Client: An arginine stands out in the target site, on a helix rich in leucine and alanine. What protein is this?

Consultant: A cyclic nucleotide-binding domain-containing protein from Chloroflexota, possibly just one domain of it. Every structure and outcome here is a model's prediction, not a laboratory measurement.

Client: The target sequence is: MATPQIIEALERCELFSTVDPRGIEEIARLCTVETCGAGDTVTHQGEFSRRVYLIAEGQVAIVRSVNLGGREATMTIEILGRGRGFGCASILCDPCSVTASAVCQKPTTLVSLEGADLRDIMEAHPAMGFKVMERLAQILVNRLRAAYGAMDTFR

The starting minibinder, our first reference, is: PPSTEDKALRIRSRFDEGLSEIDDDDDEDPHDRFARNMQALSEQALEELEDDDDDDAKELLQEIFIDYLLNSIFI

In silico complex, binder last:
Amino acid sequence: MATPQIIEALERCELFSTVDPRGIEEIARLCTVETCGAGDTVTHQGEFSRRVYLIAEGQVAIVRSVNLGGREATMTIEILGRGRGFGCASILCDPCSVTASAVCQKPTTLVSLEGADLRDIMEAHPAMGFKVMERLAQILVNRLRAAYGAMDTFR
Amino acid sequence: PPSTEDKALRIRSRFDEGLSEIDDDDDEDPHDRFARNMQALSEQALEELEDDDDDDAKELLQEIFIDYLLNSIFI
Repeated sequence: MATPQIIEALERCELFSTVDPRGIEEIARLCTVETCGAGDTVTHQGEFSRRVYLIAEGQVAIVRSVNLGGREATMTIEILGRGRGFGCASILCDPCSVTASAVCQKPTTLVSLEGADLRDIMEAHPAMGFKVMERLAQILVNRLRAAYGAMDTFR
Repeated sequence: PPSTEDKALRIRSRFDEGLSEIDDDDDEDPHDRFARNMQALSEQALEELEDDDDDDAKELLQEIFIDYLLNSIFI
């Protein structure tokens, strides 16, 4: 039986916004709840991850590090609040290399599930699977278009 | 005078400051916010490059910014 907290996190998530309530309940059975404190790292750049994470409450920074001549330089890519997610590549990749660390900025509650388990349920329910993948594709297209816009200004 | 690496570190710190505030009750579409923030960081990086005569620092900043853009797509 899924908790109301898990159901609410799924319902707020853009990726699952077109999934009907029955589909939400099926996905919710795959989810677990975890918490982290300010400064805790959920996923580490350079490691492999198999999980999709949703922010039920709190704030997570996506941080990329590079090594320049022995000096470490970091940059915050984005700060994610309630209703946002990260690690969605796990739906498509097994294993998935993490390209940026996820660091909790304050006390944070996460709802997470195995990407492969989500993939399996989507394959068992193709109409729902298409809706989820369509949302994921739209998110990626929007972010790619933003990157192209930023590059054009930089030129 | 600051080293090339010191300049790069200061520029990166300014990028982080631009991302410091989120209001969970804001009605702004998160994708529009992301696109706006990315454009603003691009404009800030362009200003820093145009103001700096140090060619090594310019190349380092370009590499950092391109890395940022590429790794911002798929989080």

What does swapping the binder's E to L at position 5 do?

Consultant: Predicted affinity holds about level. This first-helix swap removes a charge, but neither version has a reliable pose, so the reference stays.

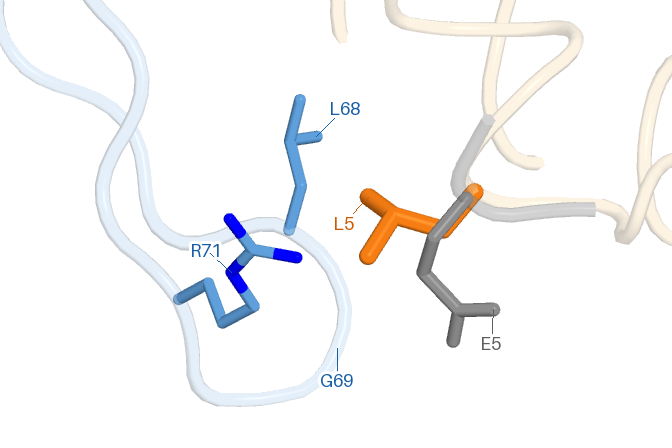
E to L at position 5 near target L68, G69 and R71, with the old side chain gray, the new one orange and target residues blue. These views use one predicted model apiece and draw its polar contacts as dashes; only those that persist from model to model count as bonds in the text.

Client: And F to L at position 74?

Consultant: Computed binding is essentially unchanged. With a smaller hydrophobe in this tail loop, the placement remains uncertain.

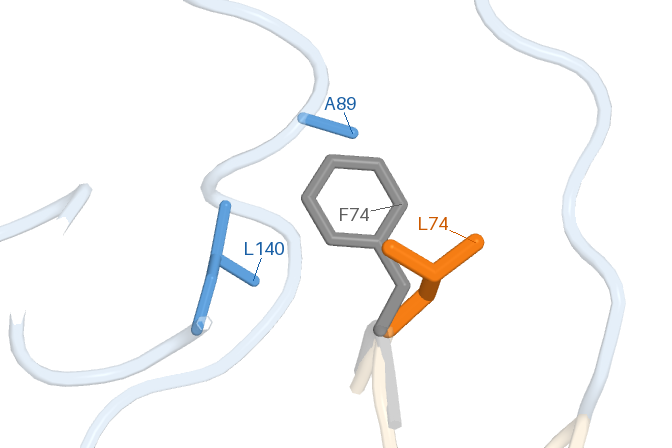
F to L at position 74, with target A89 and L140.

Client: What about S to E at position 3?

Consultant: It is about even by the score. The added charge near the N-terminus brings no dependable pose.

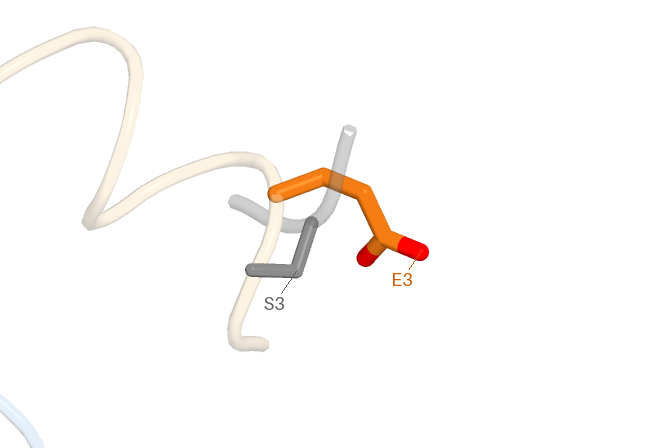
S to E at position 3, old binder overlaid on the new pose, with no target residue close enough to draw.

Client: Suppose a round combines D to S at position 6, S to D at 20, I to L at 73 and F to S at 74.

Consultant: Predicted affinity falls. These span the first and third helices and two loops, and without a trustworthy pose, contacts cannot explain the drop.

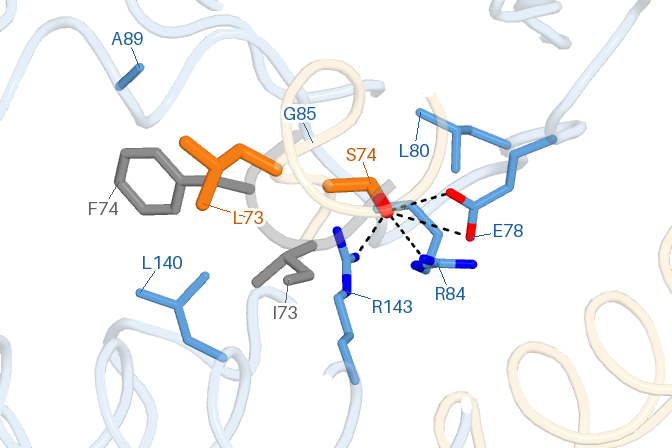
I to L at position 73 and F to S at 74, old binder overlaid on the new pose, with target A89, L140 and R143.

Client: How does Q to F at position 62 fare?

Consultant: It is computed to be neutral. An aromatic ring here on the third helix leaves the docking unresolved.

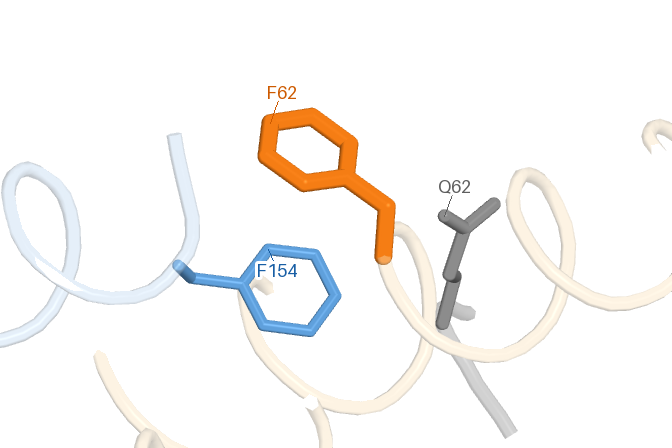
Q to F at position 62, with target F154.

Client: And N to T at position 71?

Consultant: Predicted affinity hardly moves. Trading polar side chains on that helix settles no pose either, so the starting design remains the reference.

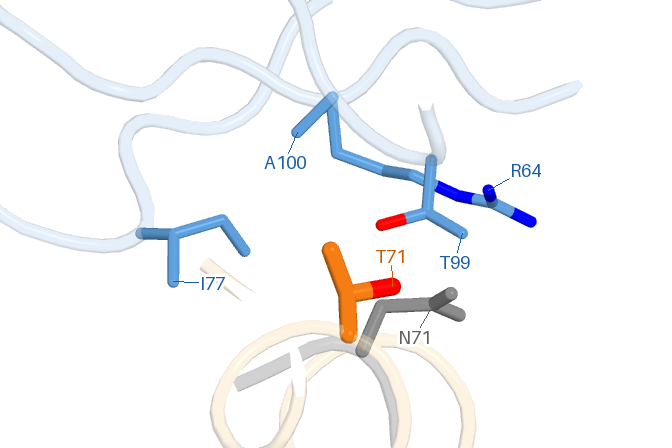
N to T at position 71, with target R64, I77 and T99.

Client: What about L to V at position 9 with R to L at 12?

Consultant: This is expected to be a stronger binder, and it becomes the reference. A credible pose emerges, with the first helix against the target's strands: binder L12 rests on target M75, while V9 grazes target L68 and A73. Leucine plausibly suits methionine's greasy surface better than arginine does, though neither swap is tested alone.

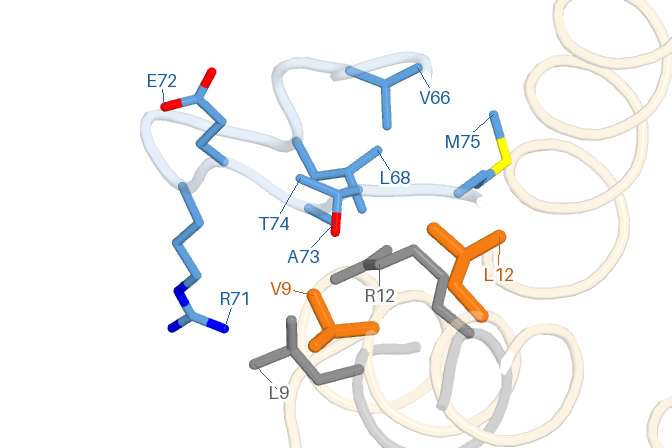
R to L at position 12 and L to V at 9, with target L68, A73 and M75.

Client: Then L to K at position 46?

Consultant: Computed binding goes up, and the swap is kept. On the second helix, leucine only brushes target T153 and F154. Lysine lies against F154 and hydrogen-bonds to the T153 backbone. Its carbon chain and amino tip probably suit a helix end offering both a ring and free carbonyls.

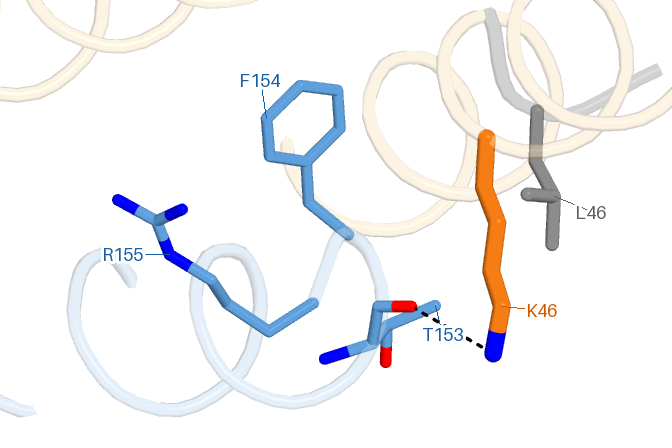
L to K at position 46, with target T153, F154 and R155.

Client: Take F to H at position 34, E to Q at 43, L to W at 61 and S to A at 72.

Consultant: The set is superior by the score and joins the reference. On the third helix, W61 reaches target F154, where leucine had no steady contact, and A72 retains serine's backbone bond to target R143. On the second, H34 adds target I77 to phenylalanine's contacts with E78 and R143, while Q43 still skims target T153. Binder Q39 and L69 gain contacts as L60, F74 and I75 shed some. The aromatic pairing may help, but no single swap can take credit.

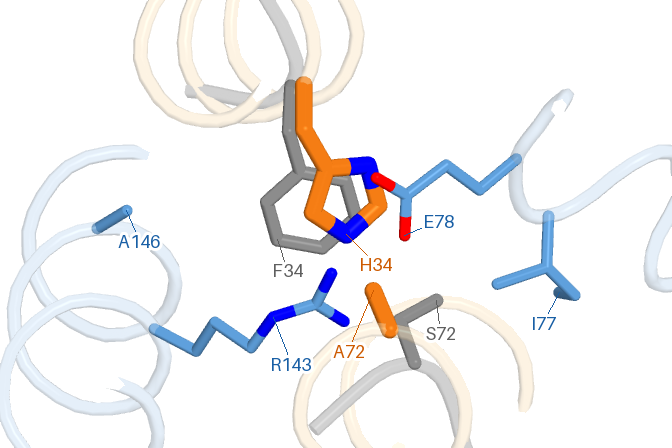
F to H at position 34 and S to A at 72, with target I77, E78 and R143.

Client: What does P to R at position 30 do?

Consultant: Predicted affinity falls sharply. Proline, early in the second helix, sits against target R84; arginine leaves it and scarcely reaches target E14. Binder H31 loses its hydrogen bond to E14, and I75 its packing on target R143. A long cation beside R84 may be repelled, and proline's rigidity may also matter.

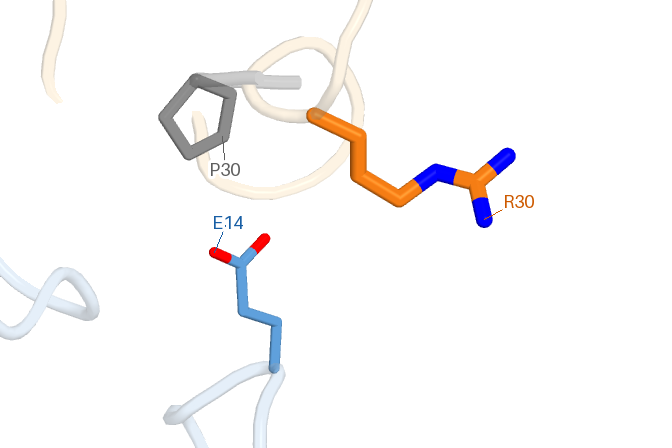
P to R at position 30, old binder overlaid on the new pose, with target E14.

Client: And A to V at position 8?

Consultant: It is computed to be favorable and is carried forward. On the first helix, alanine hardly reaches target L68, whereas valine nestles against it, probably filling a hydrophobic gap. Binder L60 regains L68 too, and E5 and D24 pick up target R71 and R82, respectively.

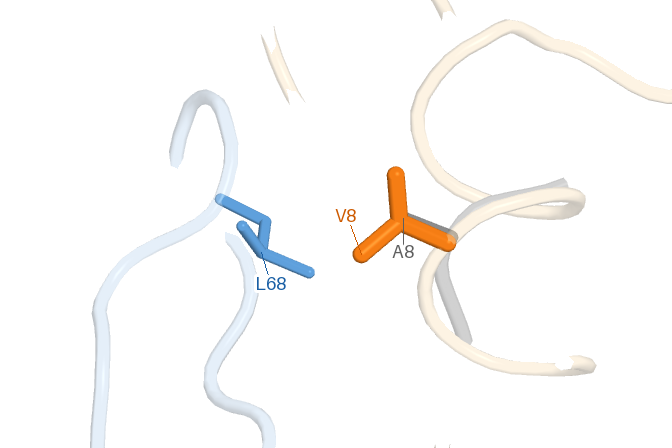
A to V at position 8, with target L68.

Client: How about S to D at position 42?

Consultant: Computed binding goes down. This second-helix serine hydrogen-bonds to the backbone of target A150 and F154, while aspartate merely leans on F154. The likely reason is that a carboxylate cannot donate hydrogen bonds to carbonyls as a hydroxyl can.

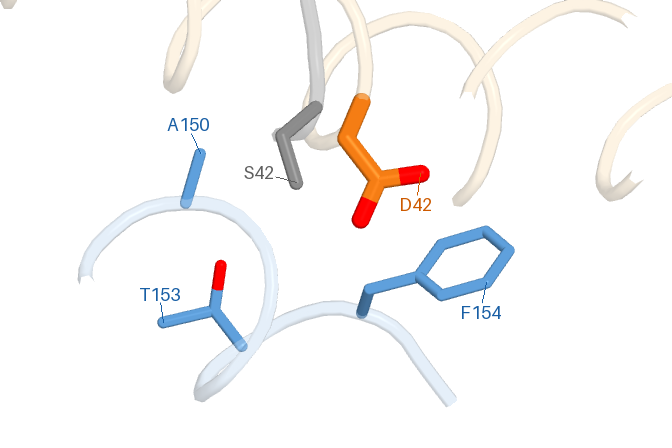
S to D at position 42, with target A150, T153 and F154.

Client: What of F to S at position 15, D to L at 16, I to W at 22 and A to L at 45?

Consultant: That is expected to be a much weaker binder. On the first helix, S15 loses phenylalanine's faint touch on target T76, and L16 trades aspartate's hydrogen bond to T76 for contact with M75. In the loop, W22 still meets target Q59 and I79 but lacks isoleucine's backbone bond to Q59 and packing on L80. Second-helix L45 contacts target F154 as alanine does. Lost hydrogen bonds may contribute, but the blame cannot be divided.

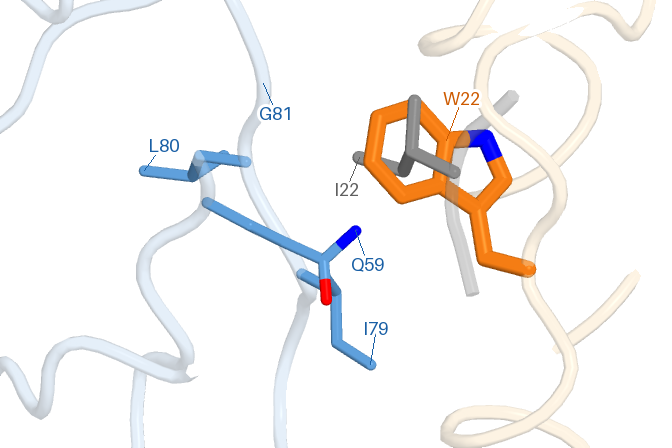
I to W at position 22, with target Q59, I79, L80 and G81.

Client: And K to I at position 46 with I to V at 75?

Consultant: The pair is inferior by the score. I46 keeps target F154 but, like the earlier leucine, makes no bond to T153. At the binder's tip, I75 sits among target C88, L136, I139, L140 and R143 and bonds backbone to backbone with A89. The shorter valine shifts to target I62 and a backbone bond with R143. Either loss could be responsible.

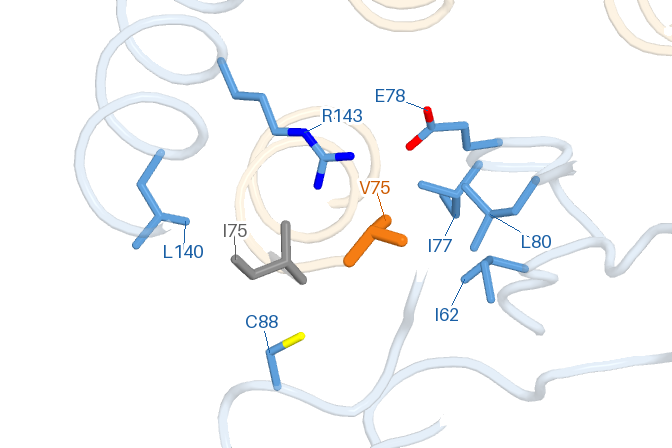
I to V at position 75, with target I62, C88, L140 and R143.

Client: What about S to F at position 20 with M to V at 38?

Consultant: Computed binding goes down steeply. Loop residue F20 settles on target I79, which serine only grazes. On the second helix, however, V38 meets target A150 instead of methionine's partners A146 and A147, and binder Q39 and S42 lose contacts with A150. Short, branched valine may seat that helix poorly, though the swaps are not separated.

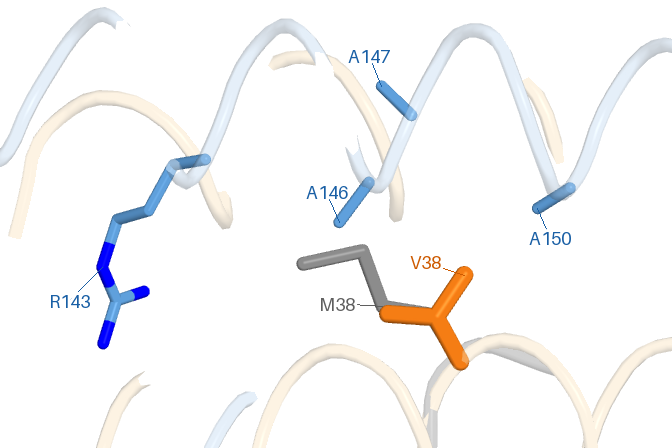
M to V at position 38, with target A146, A147 and A150.

Client: And A to L at position 35?

Consultant: It is computed to be unfavorable. Leucine presses on target A146, which alanine just brushes, but binder Q39 loses its bond to the target's G149 backbone and its contact with A150. The bulk probably nudges the second helix out of place.

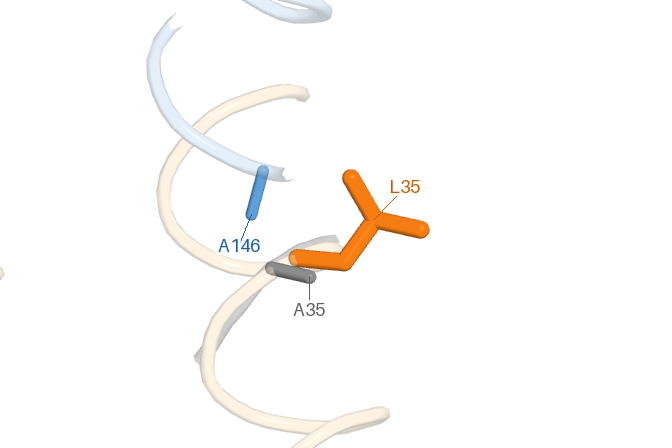
A to L at position 35, with target A146.

Client: Which design comes out best?

Consultant: The reference carrying V8, V9, L12, H34, Q43, K46, W61 and A72. It has a confidently modelled interface and is far superior to the start by the score. Its sequence is: PPSTEDKVVRILSRFDEGLSEIDDDDDEDPHDRHARNMQALSQQAKEELEDDDDDDAKELWQEIFIDYLLNAIFI

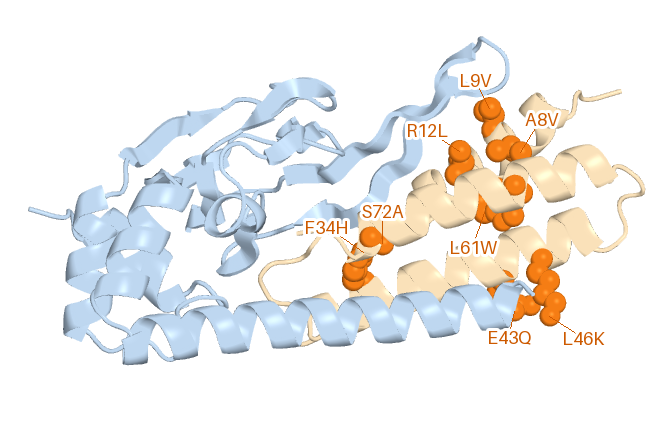
The final complex, target pale blue and binder pale orange, with side chains that differ from the start as orange spheres.

Client: So what does this target want from a binder?

Consultant: The predictions favor hydrophobes at binder positions 8 and 12, covering target L68 and M75. Around the helix end at target F154, they favor hydrogen-bond donors, S42 and K46, with W61 and F65 against the ring. They also favor keeping P30 beside target R84 and a small residue at 35.

Support is less direct for D16 bonding to target T76, I22 on the strand at I79, H34 by R143, M38 over A146 and A147, and I75 in the hydrophobic pocket, since these change only in groups.

The predictions argue against arginine at 30, aspartate at 42 and leucine at 35, and more tentatively against shortening 38 or 75. Extra packing appears to pay when it leaves the neighboring hydrogen bonds intact.